Scientist: The target is a heterocyst differentiation protein from Cyanophyceae, or possibly one domain of it: MEKIEQYRQSIEELLISHADSDSSDLDIESQLILDTKNAHYQLLELGWEGMKRIYNCVMHLDIKDGKIWIQRNMIDVDIAQELLEIGIKKEDIVLGLHPPYKRPYTGYGVA

The starting antibody Fv, with each chain numbered sequentially, is: VH: QITLKESGPTLVKPTQTLTLTCTFSGFFLSLDGVELSWIRQPPGKALEWLASILVFDVQIYNPSLKSRLTVTKDTSKNQVVLTMTNMDPVDTATYYCARSDDDIIVYWGQGTLVTVSS VL: DIQMTQSPSSLSTSVGDRVTITCRASQDISNGLAWYQQKPGKAPKLLIYDATSLQSGVASRFSGSGSGTDFTFTISSLQPEDVATYFCQQYRAIPPTFGQGTKLEIK

Backbone model:
Amino acid sequence: MEKIEQYRQSIEELLISHADSDSSDLDIESQLILDTKNAHYQLLELGWEGMKRIYNCVMHLDIKDGKIWIQRNMIDVDIAQELLEIGIKKEDIVLGLHPPYKRPYTGYGVA
Amino acid sequence: QITLKESGPTLVKPTQTLTLTCTFSGFFLSLDGVELSWIRQPPGKALEWLASILVFDVQIYNPSLKSRLTVTKDTSKNQVVLTMTNMDPVDTATYYCARSDDDIIVYWGQGTLVTVSS
Amino acid sequence: DIQMTQSPSSLSTSVGDRVTITCRASQDISNGLAWYQQKPGKAPKLLIYDATSLQSGVASRFSGSGSGTDFTFTISSLQPEDVATYFCQQYRAIPPTFGQGTKLEIK
């Protein structure tokens, strides 16, 4: 219970830090989607680049069965390493962006 | 435009350590779904996967060769380096660097033939 | 390890003929199978992924079918440029494994 609340706070702070570091020139914005009730956390990038629609999920993390799942990462940042530096145990980080058959070989947690 | 190129020695003596470098361009290793692999092909034989580097600096190795293999990356140079210890003539093969998108190997380097002999 | 068994090991046939190559996995791999073409001295080229999907830029005479353990690769009408070795690869278990290949020649 206390661990899960710590994980939630760490995820939110991580996502906010990456939203704050984004350039906001032109017509592109970052949006944080923080569903704390169901433990789904996303950073979106959306807007227009000229006439091209921009709509991307940049990061997606979940808390699931007491572990942090990294579901998507589309920026040049090692967010698993950032979670480790905050003090989150490697076995509590699941690389959900890899298929299940690879996860036992990653050294990170498994479901 | 995505490119991969293998470099390293073409002749290695038995017991020596092989070091091969894959220099890549046109992508980042940090993107999800992207994986860079070392795969070899002995003359006239099937391809054999050796190792991969995944997002977040995760390395996975063929269990049958794990004790002999190390993969490292240098993102400042866009390079991935394979080290294979205790080379033997049976390790004579063409070594490929390859990129996978969502588990599917789509991009291959030209390959480099490594011969292991006295 | 999941073993990939191809049949036949070699095949000699005529331009315009239908070519069929099979690949059998020692375990259920669902649709996690790709087919590659490899010409002498060249790197493999991806033709088919997810068992049935044609890779972008690949001629429509190439096709794949199957799921589970039994897979088939087909060239509907053989062309002279199709002389190559063809092989399958599974990507549902570590290590990913490759078939021994089928060498295709023209009579």

Colleague: All structures and binding effects here are predicted, not measured.

Scientist: Antibody residues take H: or L:, and target residues no prefix. H:Phe56 nestles among Ile70, Asn73, Asp78, Ile79, Ala80, Leu95 and Leu97, while H:Ile60 meets Lys102 and Tyr105. True or false: H:Phe56Ser/H:Ile60Gly would boost affinity.

Colleague: False; predicted affinity falls sharply. The mutant cannot be placed reliably on the target. Losing hydrophobic bulk is the likely cause, though neither substitution can be singled out.

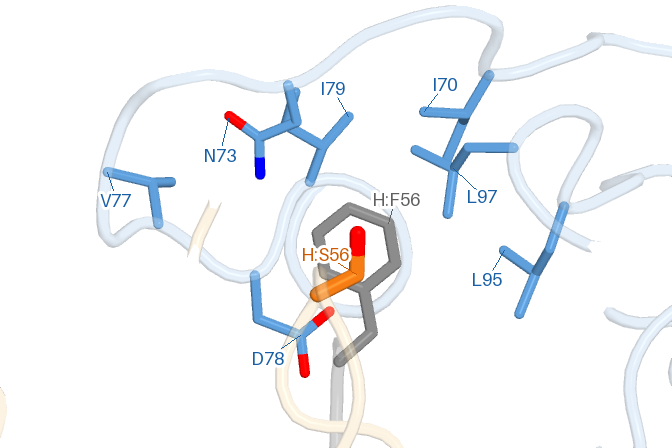
H:Phe56Ser, old side chain gray and new orange, with target residues including Ile70, Ile79, Leu95 and Leu97 in blue. These views use one predicted model apiece and draw its polar contacts as dashes; some don't hold up in repeat predictions, and the text doesn't count them.

Scientist: H:Val55, in CDR-H2, rests against Leu97. Does H:Val55Ala favour binding or disfavour it?

Colleague: Neither, the predictions suggest, so the starting design remains the current lead. Alanine only grazes Leu97 and His98, implying that valine's packing adds little here.

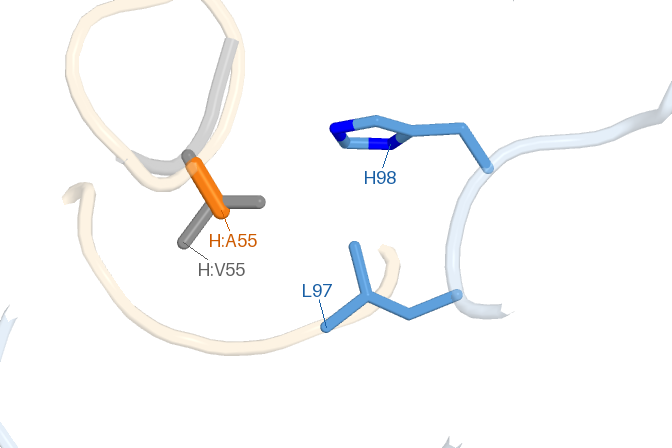
H:Val55Ala beside target Leu97 and His98.

Scientist: H:Phe56Asp replaces the ring lying among Ile70, Ile79, Leu95 and Leu97. How should it rank against the current lead?

Colleague: Below it in predicted binding. Aspartate hydrogen-bonds to His98, but the ring's packing disappears and H:Asp32 leaves Leu97. A small charged group probably suits this greasy patch poorly.

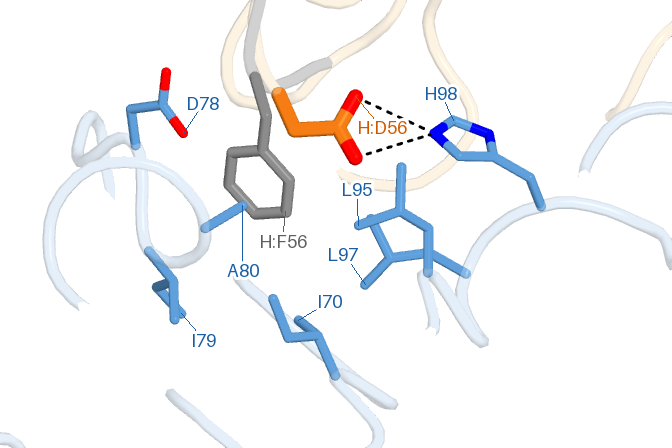
H:Phe56Asp with target Ile70, Ile79, Leu95, Leu97 and His98.

Scientist: H:Phe28, in CDR-H1, leans on Asp76. Is the H:Phe28Thr mutant going to bind worse?

Colleague: No, about equally, as modelled, and it is not kept. Threonine makes no lasting contact, so the ring's contact with that acidic residue seems dispensable.

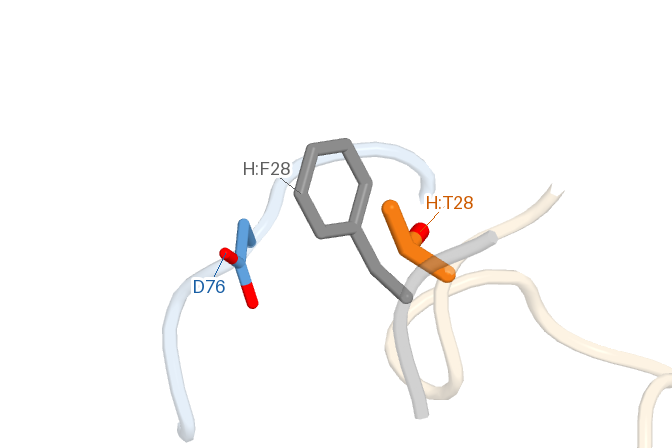
H:Phe28Thr with target Asp76.

Scientist: H:Asp32 contacts Arg72, Asn73 and Leu97, and hydrogen-bonds to Asn73's backbone through both its backbone and side chain. True or false: H:Asp32His would raise affinity.

Colleague: False; computed affinity stays level, and aspartate stays. Histidine lies against Arg72, Met74 and Leu97, perhaps making up in packing for the lost Asn73 bonds.

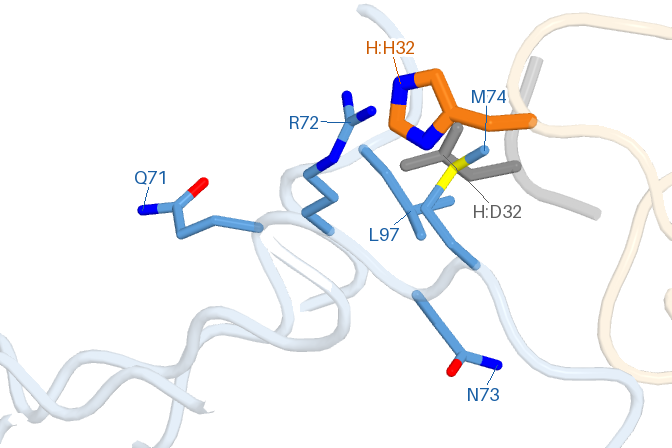
H:Asp32His with target Arg72, Asn73, Met74 and Leu97.

Scientist: H:Asp32Phe/L:Tyr91Trp changes that same partner of Asn73, plus a CDR-L3 residue whose backbone bonds to Tyr101. Does it favour binding or disfavour it?

Colleague: Disfavours it, by prediction. L:Trp91 keeps the backbone bond, while H:Phe32 touches Met74 and Leu97 but loses Arg72 and Asn73. That loss may matter, although tryptophan's bulk could too.

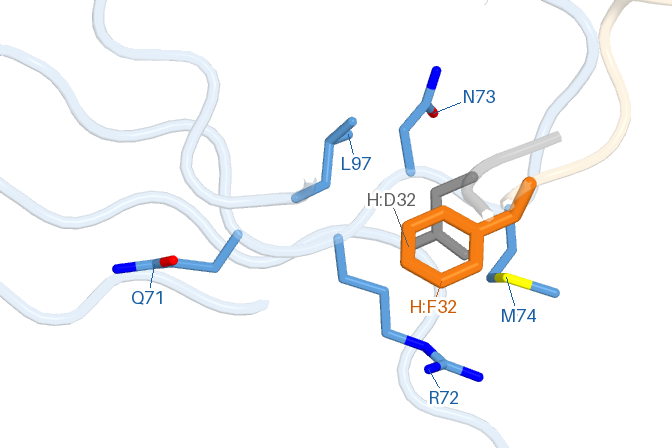
H:Asp32Phe with target Arg72, Asn73, Met74 and Leu97.

Scientist: H:Leu54 sits against His98. H:Asp103, in CDR-H3, contacts and hydrogen-bonds to Tyr101 and forms a salt bridge with Lys102. Where should H:Leu54Ala/H:Asp103Gly rank?

Colleague: Below the current lead in modelled binding. Alanine merely brushes His98, and glycine Lys102. Lost packing and lost charge pairing could each contribute.

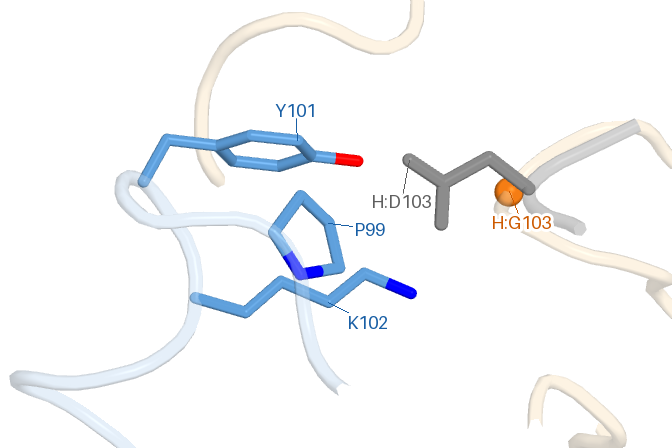
H:Asp103Gly with target Pro99, Tyr101 and Lys102.

Scientist: L:Ala93 hardly reaches Tyr101, while L:Ile94 lies against Tyr101, Lys102 and Tyr105. Is L:Ala93Leu/L:Ile94Leu going to bind worse?

Colleague: Yes, worse is the prediction. L:Leu93 gains no contact, and L:Leu94 keeps both tyrosines but loses Lys102. Leucine's shape may fit this helix less well, though either substitution could be responsible.

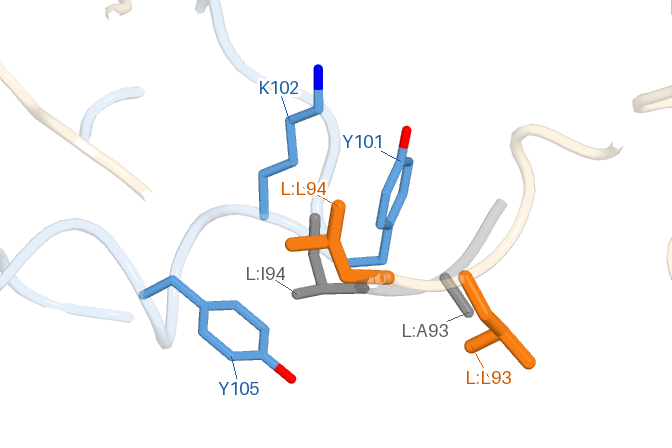
L:Ala93Leu/L:Ile94Leu with target Tyr101, Lys102 and Tyr105.

Scientist: H:Phe56Tyr adds a hydroxyl to the ring among Ile70, Ile79, Leu95 and Leu97. True or false: it would boost affinity.

Colleague: False; predicted affinity goes down. Tyrosine retains most of the packing and hydrogen-bonds to Asn73, but H:Asp32 loses Leu97. The new bond may not repay the cost of burying a polar group.

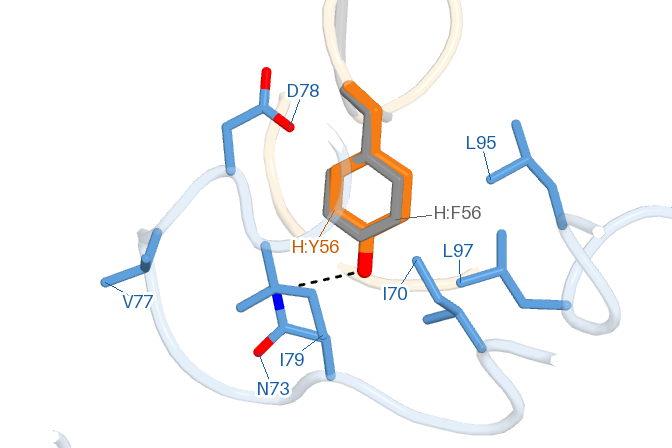
H:Phe56Tyr with target Ile70, Asn73, Ile79, Leu95 and Leu97.

Scientist: H:Leu31 touches Met74, next to H:Asp32 and its Asn73 bonds. Does H:Leu31Ile/H:Asp32Ser favour binding or disfavour it?

Colleague: Favours it, as computed, and this becomes the current lead. Isoleucine reaches Ile75 as well as Met74. Serine preserves the Asn73 bonds and the contacts with Arg72 and Leu97, while H:Ser30 gains hydrogen bonds to Asn73 and Ile75's backbone. Together, the substitutions seem to seat CDR-H1 more snugly.

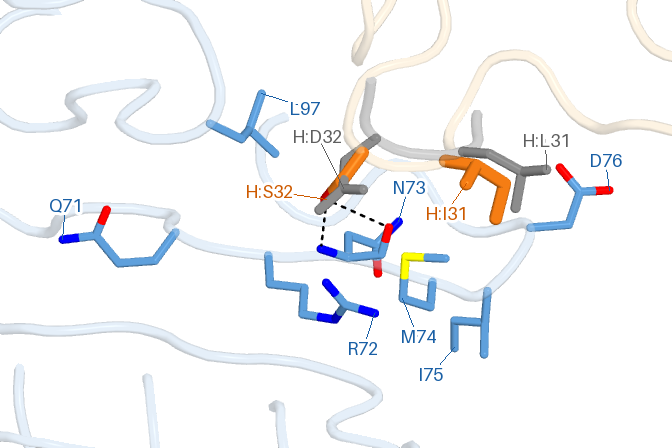
H:Leu31Ile/H:Asp32Ser with target Arg72, Asn73, Met74, Ile75 and Leu97.

Scientist: In this lead, H:Gln59 skims Tyr105, and L:Ile94 contacts Tyr101 and Tyr105. How should H:Gln59Tyr/L:Ile94Val rank against it?

Colleague: Level in predicted binding, so neither is kept. H:Tyr59 finds no stable partner, and valine holds both target tyrosines. H:Val55 gains a backbone bond to His98, possibly offset by H:Asp57 approaching the similarly charged Asp78.

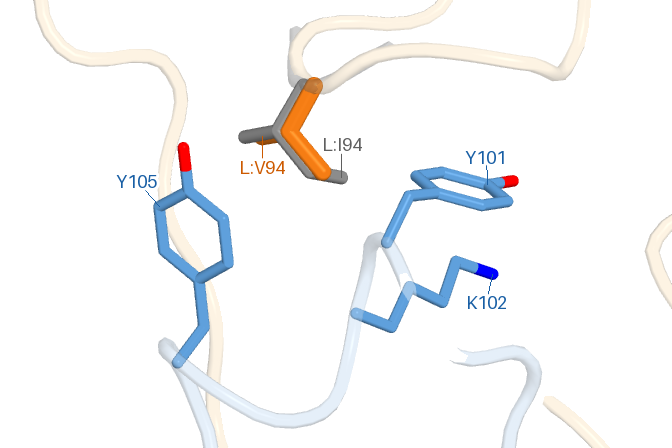
L:Ile94Val with target Tyr101, Lys102 and Tyr105.

Scientist: H:Ser32 bonds to Asn73, H:Leu54 meets His98, H:Val55 meets Leu97 and His98, and H:Asp57 grazes Asp78. Is H:Ser32Gln/H:Leu54Glu/H:Val55Trp/H:Asp57Tyr going to bind worse?

Colleague: Yes, far worse, by prediction. Glutamate hydrogen-bonds to His98, tryptophan contacts Asn73 and tyrosine contacts Asp78. However, H:Gln32 and H:Ser30 lack the Asn73 bonds, H:Phe28 leaves Asp76, and H:Ile31 leaves Met74. The combined bulk may dislodge CDR-H1.

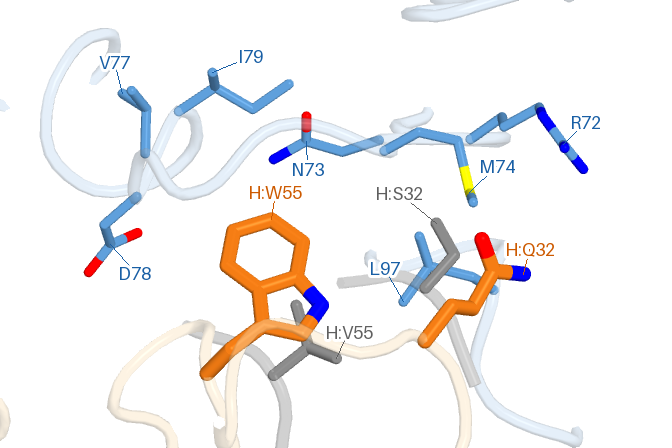
H:Ser32Gln/H:Val55Trp with target Arg72, Asn73, Met74 and Leu97.

Scientist: H:Val55 touches both Leu97 and His98 in the current lead. True or false: H:Val55Ala would boost affinity here.

Colleague: True, modelled affinity goes up, making this the current lead. Alanine's backbone bonds to His98, and H:Ile60 and L:Ile94 gain Lys102, although H:Ser30 loses packing with Asp76 and H:Val58 with Tyr108. A smaller residue may let the loop settle closer. The same substitution is neutral in the starting design, so its benefit apparently depends on H:Leu31Ile/H:Asp32Ser.

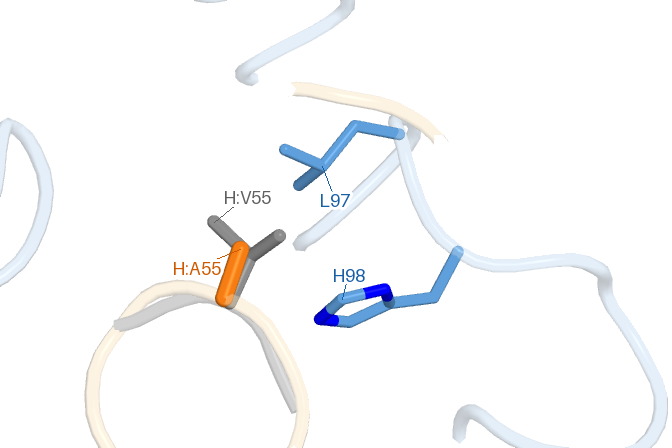
H:Val55Ala with target Leu97 and His98.

Scientist: H:Leu54 still rests on His98. Does H:Leu54Tyr favour binding or disfavour it?

Colleague: Disfavours it, in the predictions. Tyrosine keeps His98 and bonds to Lys102, and the Asp76 and Tyr108 contacts return. But H:Ala55 loses its His98 bond, and H:Ser32 loses Arg72 and Leu97. The ring probably shifts its neighbours.

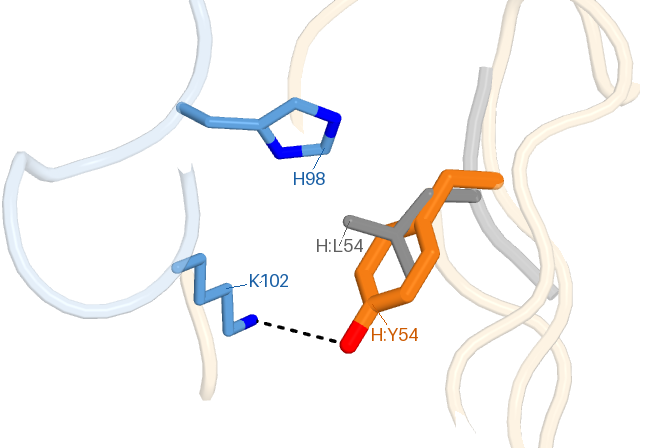
H:Leu54Tyr with target His98 and Lys102.

Scientist: H:Phe28Gly removes the side chain lying against Asp76. How should it rank against the current lead?

Colleague: Level in computed binding, so phenylalanine stays. Glycine scarcely reaches Asp76, but the backbones of H:Leu29 and H:Ser30 now bond to that residue. H:Ser30 loses its Ile75 bond and H:Ser32 its Arg72 contact, so gains and losses plausibly cancel.

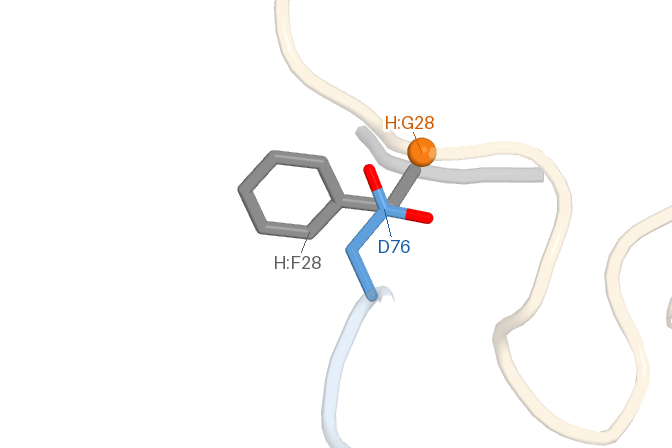
H:Phe28Gly with target Asp76.

Scientist: H:Ile31 spans Met74 and Ile75, and H:Leu54 touches His98. Is H:Ile31Trp/H:Leu54Phe going to bind worse?

Colleague: Yes, it is expected to. Tryptophan contacts Met74 and bonds to its backbone, but gives up Ile75. Phenylalanine reaches His98 and Lys102, while H:Ala55 loses its His98 bond and H:Ile60 loses Lys102. This resembles H:Leu54Tyr, suggesting crowding, though tryptophan may share the blame.

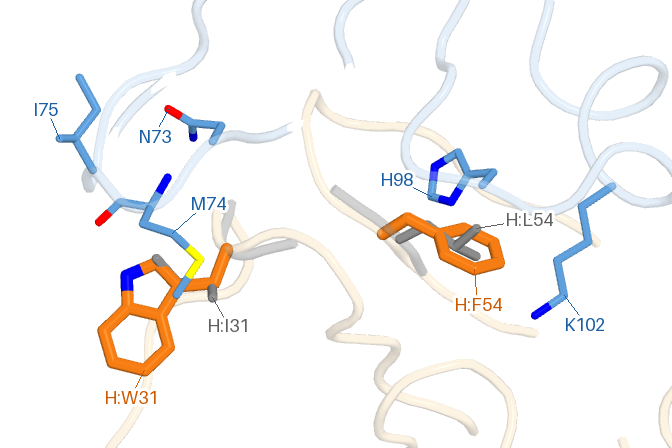
H:Ile31Trp/H:Leu54Phe with target Met74, Ile75, His98 and Lys102.

Scientist: H:Ser30 bonds to Asn73 and Ile75, H:Ile104 has no persistent target contact, L:Tyr91 now just brushes Tyr101, and L:Ile94 meets Tyr101, Lys102 and Tyr105. True or false: H:Ser30Asn/H:Ile104Thr/L:Tyr91Asn/L:Ile94Val would boost affinity.

Colleague: True, predicted affinity rises, and all four are kept. H:Asn30 retains the Asn73 bond, trades the Ile75 bond for one to Asp76, and lies along Asp76, Val77 and Asp78. L:Asn91's backbone bonds to Tyr101. H:Thr104 still lacks a partner, L:Val94 keeps only the tyrosines, and H:Ser32 loses Arg72. The asparagines' contacts may explain the gain, but their effects are not isolated.

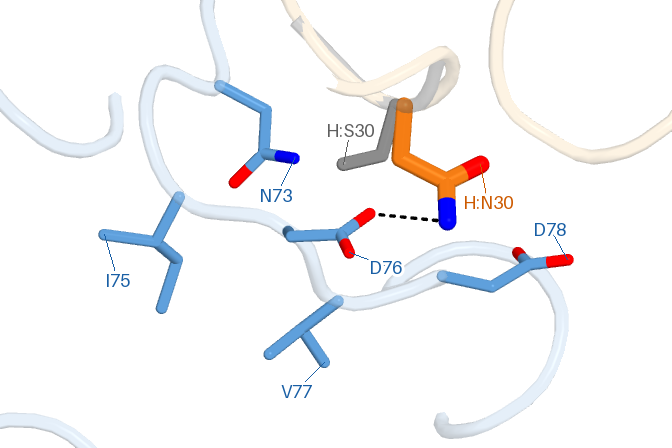
H:Ser30Asn with target Asn73, Ile75, Asp76, Val77 and Asp78.

Scientist: Which design is best overall?

Colleague: The one carrying H:Ser30Asn/H:Leu31Ile/H:Asp32Ser/H:Val55Ala/H:Ile104Thr/L:Tyr91Asn/L:Ile94Val, which has a confidently modelled interface and is predicted to bind far better than the start: VH: QITLKESGPTLVKPTQTLTLTCTFSGFFLNISGVELSWIRQPPGKALEWLASILAFDVQIYNPSLKSRLTVTKDTSKNQVVLTMTNMDPVDTATYYCARSDDDTIVYWGQGTLVTVSS VL: DIQMTQSPSSLSTSVGDRVTITCRASQDISNGLAWYQQKPGKAPKLLIYDATSLQSGVASRFSGSGSGTDFTFTISSLQPEDVATYFCQQNRAVPPTFGQGTKLEIK

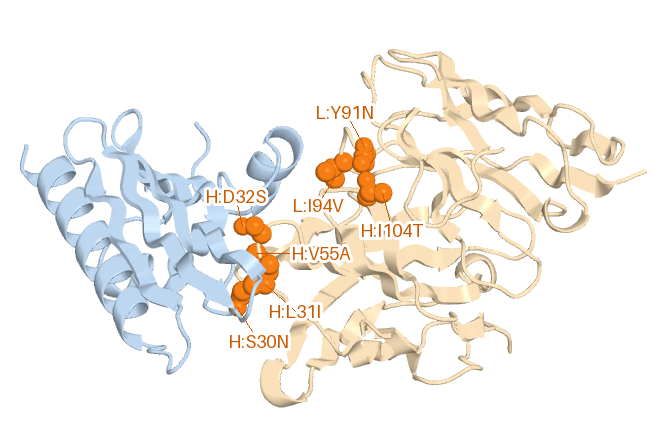
The whole final complex, target pale blue and binder pale orange, with side chains that differ from the start as orange spheres.

Scientist: What does this target want from a binder?

Colleague: The predictions favour H:Phe56 in the hydrophobic patch around Ile70, Ile79, Leu95 and Leu97. Along Asn73 to Asp78, they favour H:Asn30, H:Ile31 and H:Ser32, compact hydrogen-bonding residues flanking a branched hydrophobic one. With H:Ile31 and H:Ser32 present, small H:Ala55 and medium-sized H:Leu54 suit His98.

At the helix bearing Tyr101, Lys102 and Tyr105, the favoured design keeps acidic H:Glu35 and H:Asp103 paired with the lysine, and branched H:Val58, H:Ile60 and L:Val94 for packing. H:Phe28 appears replaceable.

The predictions argue against polar groups at H:56, aromatic rings at H:54, shrinking H:Leu54 and H:Asp103 together, and enlarging several neighbouring residues at once. An extra hydrogen bond is not enough when the surrounding contacts suffer.